The target is Sigma-70 region 2 from Sphingobacterium nematocida.

Target sequence: MIVKTNMPTTIDTYWDKFLNGDKFAFEQIYRSLVPQLYEYGMRHYKDETLVRDAIQDVFVKFWESRAKLKNITSPKHYLLVAMKKRP

Starting binder sequence: DDDDEAERAYELASQFMAAVREDDRELAEEVAREAARTLSRRARRMMRFFARNYFGTMARIGGGEDLERRFEEYEDLFERYQ

Here is the predicted structure of the unmutated complex.
């Protein structure tokens, strides 16, 4: 067994499958990031309905754009920037 | 700590989502009762948010419309155990 001294994140584990359209991989990535997006959204929108819409919109766009995302370095940062660009 | 409550709410939301996926209303009810017993009102609101947001997202990317409808049928459990 090749020794892995660093534990891969959920995103590391599922990234390639996500890029290839695997919805289970997308679910795992979603689950790993949504708490942080929620905290950001509630701090900045102060309206849970707006936060819900914003998070859904950025994750749908993330899914739809996945073929263009193979070279990003931080999916978390990408999604947070997308959240910031929304009203 | 608020971060610990958010993590707990997320974990119970994941259990609730799994119960919906398996169409196991009895398990979903057990999870809802556990949430009412162990989470603050704010954390239970977060739990419901996480689950609803997930199924709404899956329905929008396609193939999750039946699960979103099932979640909506299960969602009364959050009202029952407030």
């Amino acid at each position: 067994m090749i020794v892995k001294t660093n534990m891969p994140t959920t995103i590391d584990t599922y990234w390639d499958k996500f890029l290839n359209g695997d919805k289970f991989a997308f679910e795992q990535i979603y689950r790993s990031l949504v708490p942080q997006l929620y905290e950001y959204g509630m701090r900045h929108y102060k309206d849970e309905t707006l936060v819900r819409d914003a998070i859904q919109d950025v994750f749908v766009k993330f899914w739809e754009s996945r073929a263009k995302l193979k070279n990003i370095t931080s999916p978390k940062h990408y999604l947070l920037v997308a959240m910031k660009k929304r009203p | 700590d608020d971060d610990d409550e958010a993590e707990r709410a997320y974990e119970l939301a994941s259990q609730f989502m799994a119960a919906v996926r398996e169409d196991d209303r009895e398990l979903a009810e057990e999870v809802a009762r556990e949430a009412a017993r162990t989470l603050s009102r704010r954390a239970r609101r977060m739990m419901r948010f996480f689950a609803r947001n997930y199924f709404g997202t899956m329905a929008r990317i396609g193939g999750g419309e039946d699960l979103e409808r099932r979640f909506e049928e299960y969602e009364d459990l959050f009202e029952r155990y407030q």

All structures here are predicted, and every binding outcome is computed from their interfaces rather than measured.

## Variant 1: positions 50 and 57

What happens when the binder changes from F to N at position 50 and from T to Y at position 57? Both sit in helix 3, where F50 rests against target V34, P35 and Y38, and T57 against target F26.

Result: A large predicted loss, so the starting design remains the current lead. N50 gives up the ring's packing and makes a backbone hydrogen bond to target Y30. Y57 touches target F26 and Y30, while binder M58 loses F26. This variant alone cannot separate the two changes.

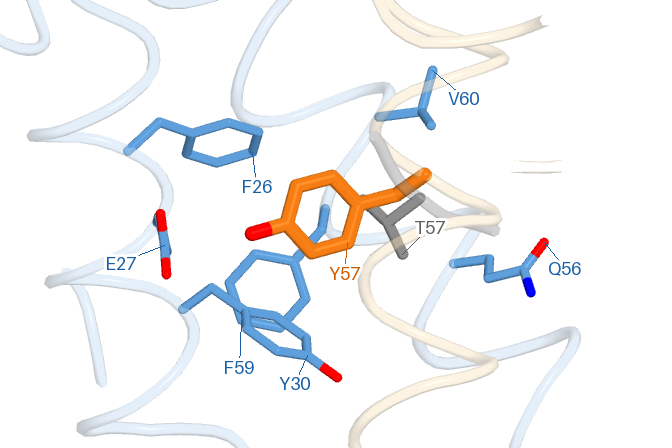
T to Y at binder position 57, with the old side chain gray, the new one orange, and target residues including F26 and Y30 blue. Throughout, dashed lines are the polar contacts of just the one model drawn; the text counts only contacts that most of the models share.

## Variant 2: position 62

How does G to D at position 62 fare? This loop glycine hydrogen bonds to target K23 through its backbone.

Result: Computed binding is about the same, and the change is dropped. D62 forms a salt bridge with target K23, but binder I61 loses contact with that lysine, so the effects may cancel.

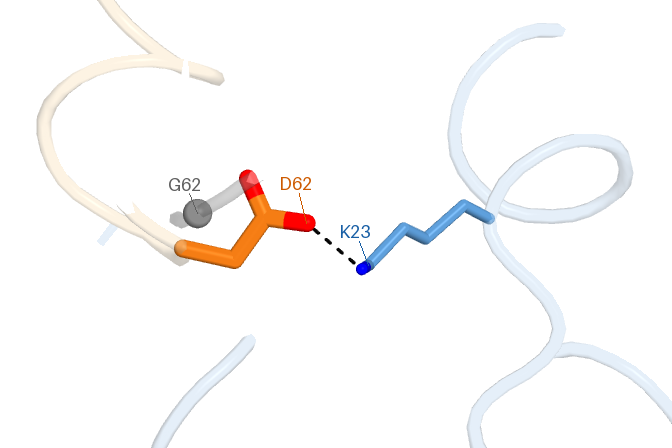
G to D at binder position 62, beside target K23.

## Variant 3: position 57

What does T to Y at position 57 do alone? The threonine lies against target F26.

Result: Computed binding goes down sharply, and T57 stays. Y57 again contacts target F26 and Y30, and binder M58 again loses F26. The ring is probably too bulky here. It is enough to cause a large predicted loss, which leaves the effect of N50 in variant 1 unknown.

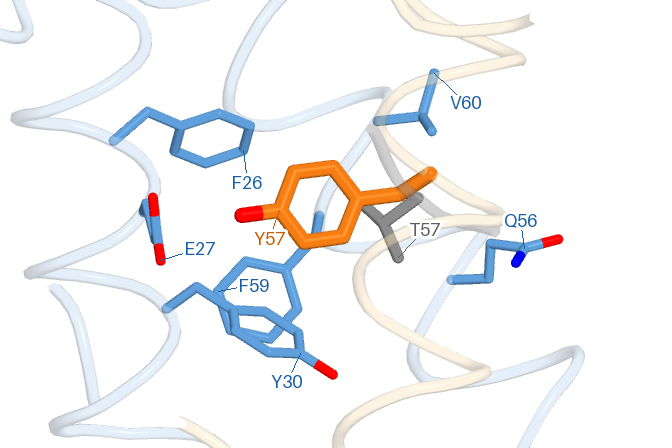
T to Y at binder position 57, among target F26, Y30, Q56 and F59.

## Variant 4: position 57

What about T to V at position 57, which puts a methyl in place of the hydroxyl on the residue touching target F26?

Result: Predicted binding holds level, and the current lead is unchanged. V57 keeps target F26 and adds Q56 and F59. A small nonpolar side chain seems to fit, although the added contacts bring no clear benefit.

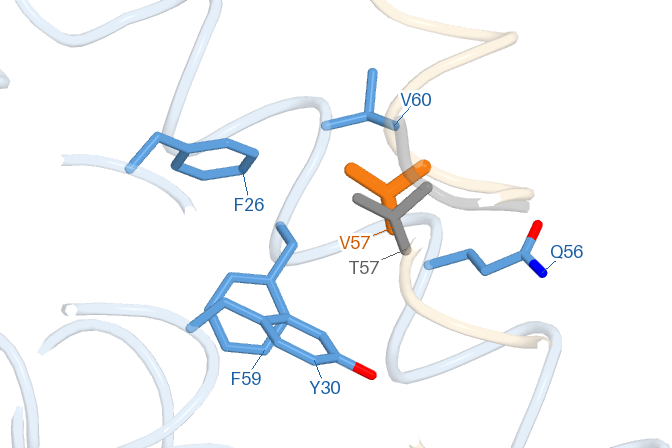
T to V at binder position 57, with target F26, Q56 and F59.

## Variant 5: position 49

What follows from F to H at position 49? This helix 3 ring lies against target Y38, E48, V51, R52 and I55.

Result: There is little predicted difference, and F49 stays. H49 retains only target Y38 and R52, and binder N53 loses target I55. The contacts do not explain why this smaller footprint is tolerated.

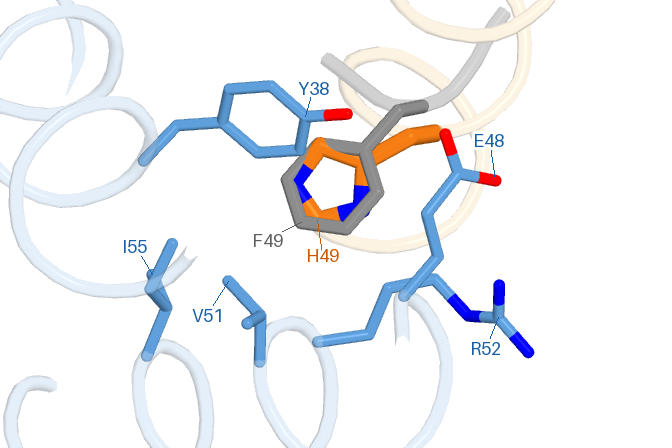
F to H at binder position 49, with target Y38, E48, V51, R52 and I55.

## Variant 6: position 53

How does the design respond to N to T at position 53? In helix 3, N53 hydrogen bonds to target Y30 and the backbone of target R52, and touches target I55.

Result: The change is predicted to strengthen binding, and this variant becomes the current lead. T53 gives up those hydrogen bonds and sits against target R52 and I55. Its short, branched side chain may suit this partly nonpolar spot better than an amide, which is costly to remove from water.

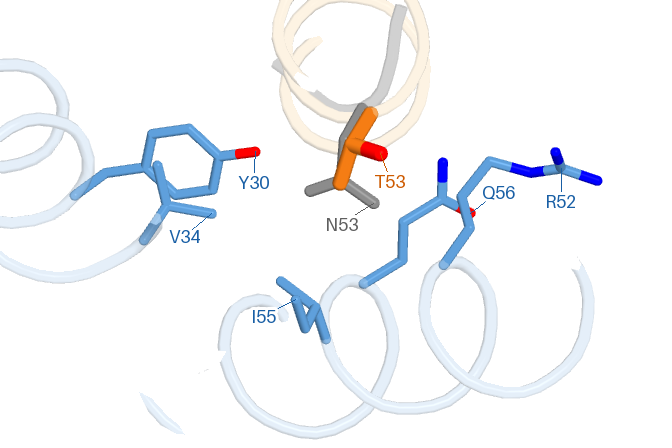
N to T at binder position 53, near target Y30, R52 and I55.

## Variant 7: position 54

What is the effect of Y to F at position 54? Y54, in helix 3, contacts target E27 and Y30, hydrogen bonding to E27 through its hydroxyl and to Y30 through its backbone.

Result: Computed binding hardly moves, and Y54 is kept. F54 loses only the bond to target E27, suggesting that the hydroxyl contributes little.

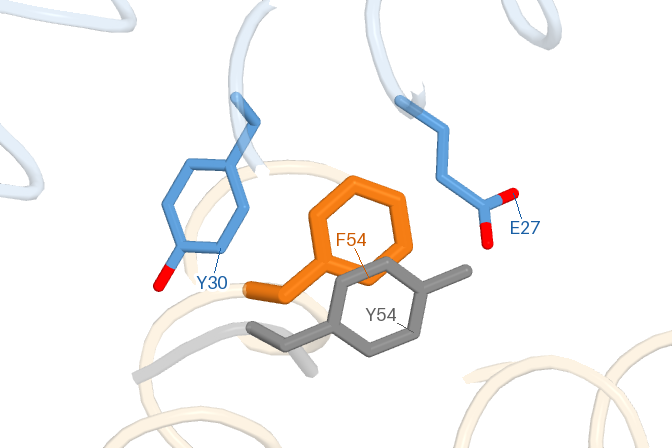
Y to F at binder position 54, beside target E27 and Y30.

## Variant 8: position 60

What does R to Q at position 60 do? This helix 3 arginine forms a salt bridge with target D57 and leans on target V60.

Result: The variant is predicted to bind worse and is set aside. Q60 still touches target V60, but a neutral amide cannot form the salt bridge, which probably accounts for the loss.

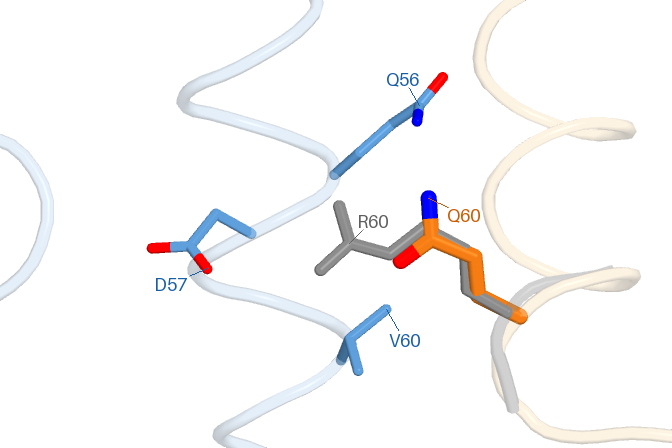
R to Q at binder position 60, with target Q56, D57 and V60.

## Variant 9: position 60

And R to Y at position 60, where arginine contacts target D57 and V60?

Result: This too is predicted to weaken binding, so R60 stays. Y60 keeps target V60 and loses the salt bridge. Two very different neutral replacements now point to the charge pair with target D57 as the useful feature.

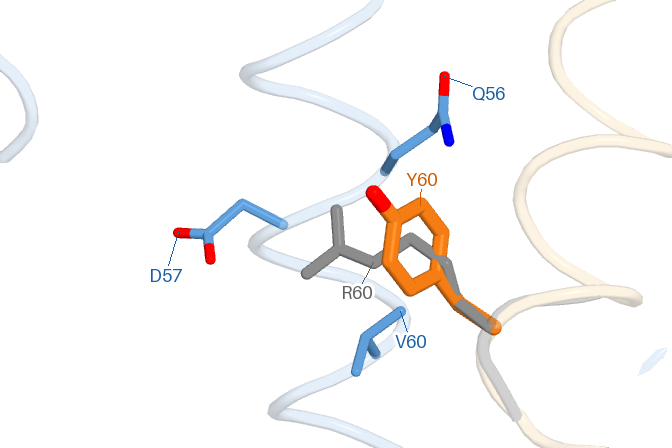
R to Y at binder position 60, with target Q56, D57 and V60.

## Variant 10: position 61

How does I to K at position 61 fare? At the end of helix 3, I61 nestles among target K23, F26, V60 and W63.

Result: It is predicted to impair binding severely and is discarded. K61 still reaches target F26 and W63 but brings a positive charge near target K23, which loses its hydrogen bond to the backbone of binder G62. Repulsion and the cost of placing a charge on a hydrophobic patch are likely causes.

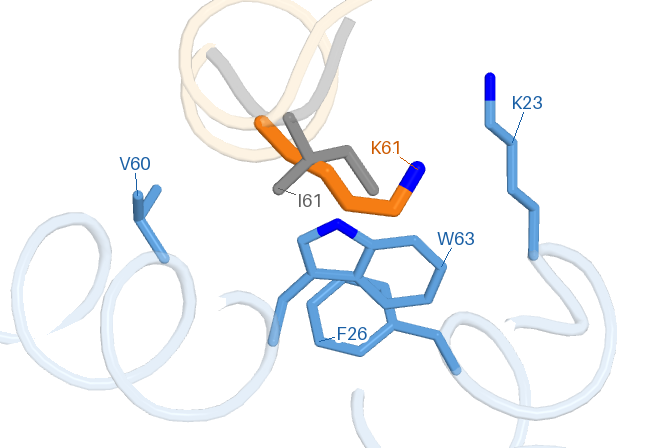
I to K at binder position 61, among target K23, F26, V60 and W63.

## Variant 11: positions 46 and 57

What comes of pairing M to R at position 46 with T to I at position 57? In helix 3 of the current lead, M46 touches target Y38, and T57 touches target F26 and Y30.

Result: A predicted gain, and both changes join T53 in the current lead. R46 maintains the contact with target Y38, while I57 covers target F26, Y30, Q56 and F59. Binder F50 gains a backbone hydrogen bond to target Y30, and binder T53 now touches that tyrosine. Isoleucine may fill the site without crowding it, but neither change can take sole credit.

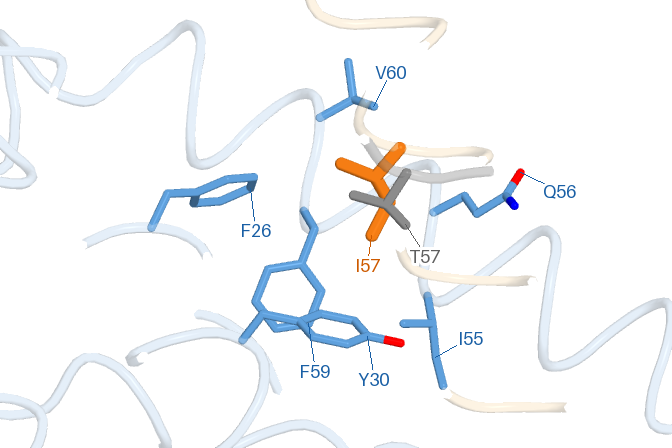
T to I at binder position 57, among target F26, Y30, Q56 and F59.

## Variant 12: position 54

How does Y to F at position 54 behave in the new lead? Y54 still rests on target E27 and Y30 and hydrogen bonds to each.

Result: Predicted binding is again essentially unchanged, and the lead keeps Y54. F54 preserves the packing and the backbone bond to target Y30, so the hydroxyl looks dispensable here too.

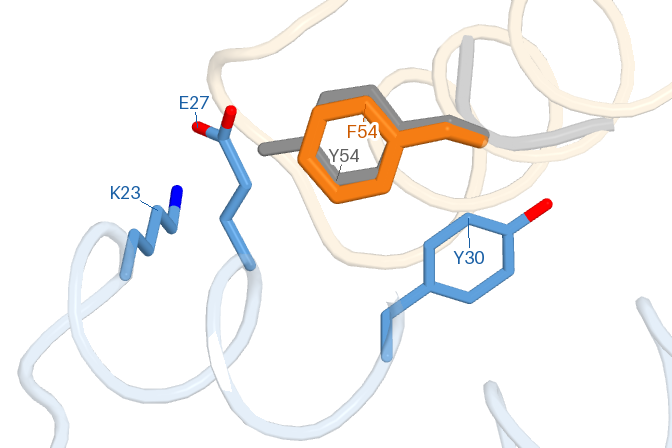
Y to F at binder position 54, with target K23, E27 and Y30.

## Variant 13: position 56

What happens with G to L at position 56? This helix 3 glycine only grazes target Q56.

Result: Computed binding stays level, and the change is not kept. L56 lies against target Q56, and binder R46 gains a salt bridge with target E39. These additions may be too exposed to water to matter much.

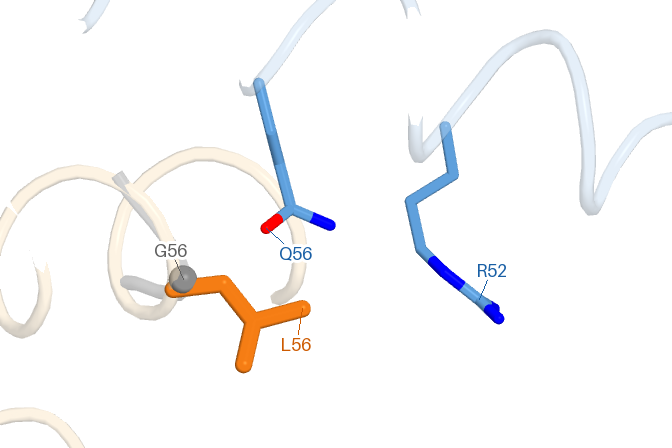
G to L at binder position 56, near target R52 and Q56.

## Variant 14: positions 54 and 57

What if Y to F at position 54 accompanies I to L at position 57? Y54 contacts target E27 and Y30, and I57 contacts target F26, Y30, Q56 and F59.

Result: The variant is predicted to bind about as well as the current lead, which stands. F54 loses the hydrogen bond to target E27, and L57 trades target Q56 for V60. Either aliphatic side chain appears able to cover the target's aromatic rings from position 57.

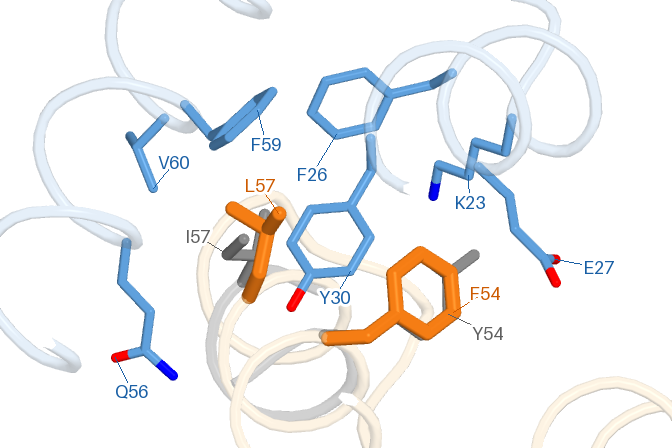
Y to F at binder position 54 and I to L at position 57, with target F26, E27, Y30, F59 and V60.

## Variant 15: position 54

What does Y to K at position 54 do, replacing the ring that lies on target E27 and Y30?

Result: Computed binding goes down, and Y54 stays. K54 touches both residues and forms a salt bridge with target E27. Elsewhere, binder S14 and G62 lose hydrogen bonds to target R31 and K23, respectively. Since phenylalanine is tolerated, the ring probably offers packing that a flexible, charged chain cannot replace.

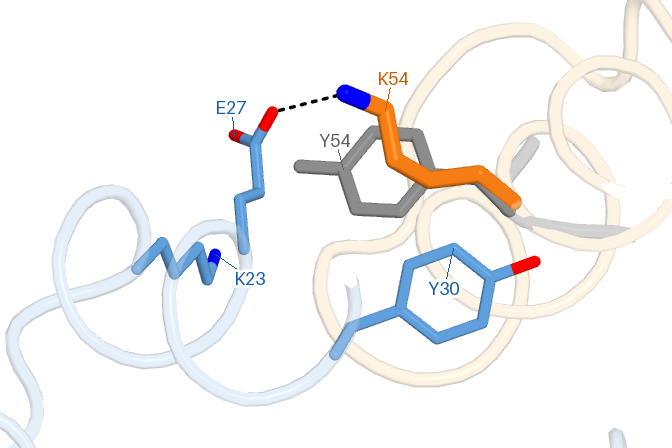
Y to K at binder position 54, with target K23, E27 and Y30.

## Variant 16: positions 10 and 45

How do Y to S at position 10 and R to L at position 45 fare together? Y10, in helix 1, touches target P35, and R45, in helix 3, touches target E48.

Result: No clear predicted gain or loss, and neither change is kept. S10 hydrogen bonds to the backbone of target R31, while L45 makes no lasting target contact. Binder F50 picks up target P35 and binder R46 pairs with target E39, which may compensate.

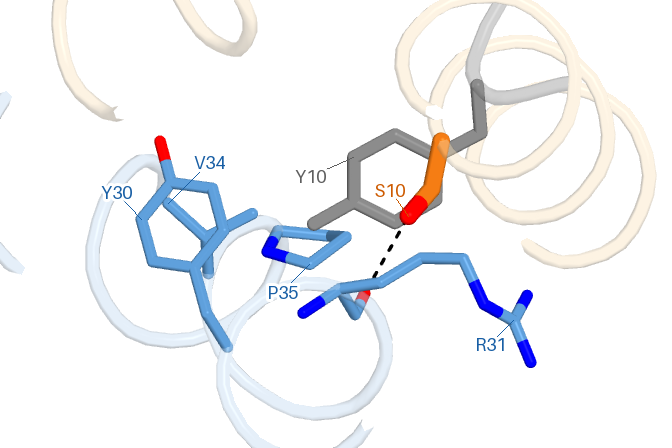
Y to S at binder position 10, near target R31, V34 and P35.

## Variant 17: positions 10 and 46

What about Y to N at position 10 with R to D at position 46? The old residues rest on target P35 and Y38, respectively.

Result: The pair is predicted to weaken binding and is dropped. N10 hydrogen bonds to target R31, but D46 has no persistent partner on the target. Binder F49 loses target I55, and binder Y54 loses its bond to target E27. Aspartate may be too short to cover target Y38 as methionine and arginine do, though its effect is not isolated.

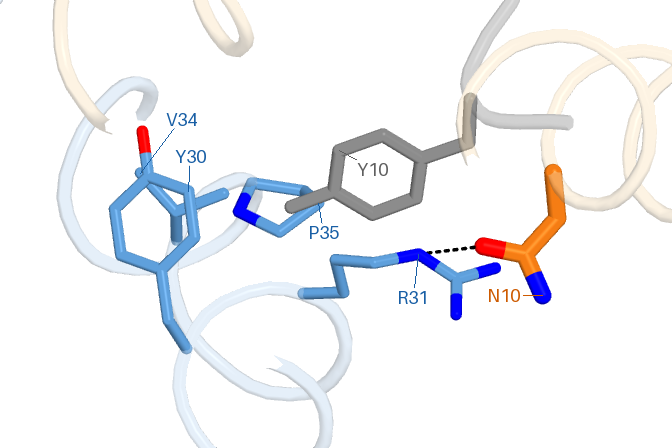
Y to N at binder position 10, near target R31, V34 and P35.

## Variant 18: positions 10 and 52

What follows from Y to K at position 10 plus R to Q at position 52? Y10 touches target P35, while binder R52, in helix 3, lies against the target's own positively charged R52.

Result: A predicted loss, leaving the current lead in place. Q52 replaces the like-charge contact with a hydrogen bond to target R52, and K10 only brushes target R31. A lysine near that arginine may be unfavorable, but either change could be responsible.

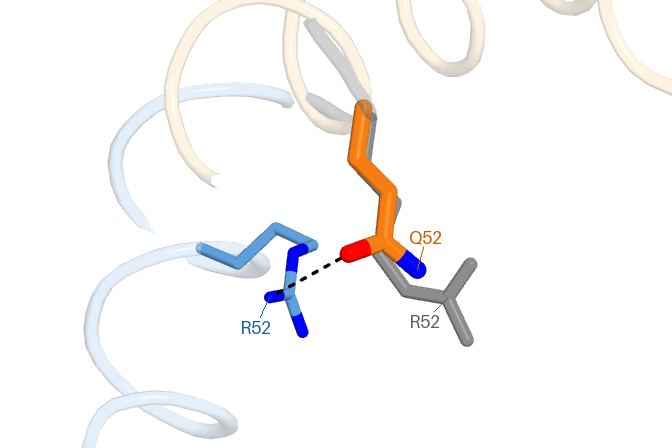
R to Q at binder position 52, beside target R52.

## Variant 19: position 14

What is the effect of S to G at position 14? This helix 1 serine touches target R31 and hydrogen bonds to it.

Result: Computed binding goes up, and the change is kept. G14 scarcely reaches target R31, but binder M17 now contacts target Y30 and R31, and binder R21 settles against target E27. The like-charge contact between binder R52 and target R52 also disappears. Removing the side chain may let helix 1 sit more snugly.

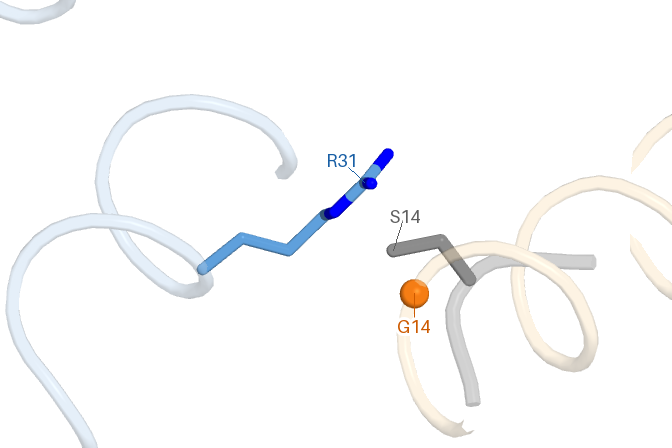
S to G at binder position 14, beside target R31.

## What the predictions favor

Variant 19 is the best design overall, with a confidently modelled interface and far better predicted binding than the start. It carries S to G at position 14, M to R at position 46, N to T at position 53 and T to I at position 57.

Final binder sequence: DDDDEAERAYELAGQFMAAVREDDRELAEEVAREAARTLSRRARRRMRFFARTYFGIMARIGGGEDLERRFEEYEDLFERYQ

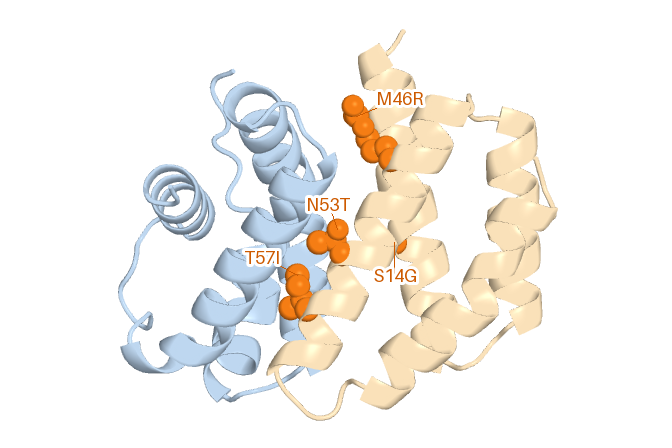
The final complex, with the target pale blue, the binder pale orange, and side chains that differ from the start as orange spheres.

The predictions favor a largely nonpolar face on binder helix 3. Position 57 suits isoleucine or leucine against target F26, Y30 and F59, while binder M58 and I61 extend the cover over target F26, with I61 reaching V60 and W63. Position 53 favors threonine over asparagine, and position 54 an aromatic ring, with or without a hydroxyl. Binder F49, F50 and a long side chain at position 46 gather around target Y38, although histidine is tolerated at 49.

Around this face, binder arginines meet target acids: R60 pairs with D57, R21 with E27, and R45 with E48. The evidence is clearest for R60, whereas R45 appears replaceable. On helix 1, the predictions favor glycine over serine at position 14, with binder M17 lying on target E27, Y30 and R31.

They disfavor a bulky tyrosine at binder position 57, lysine at 54 or 61, and loss of the positive charge at 60. Asparagine at 50, aspartate at 46, lysine or asparagine at 10 and glutamine at 52 are uncertain, since each appears only in a pair with a predicted loss. A new salt bridge or hydrogen bond does not reliably raise computed binding, so it should be weighed against any packing it disturbs.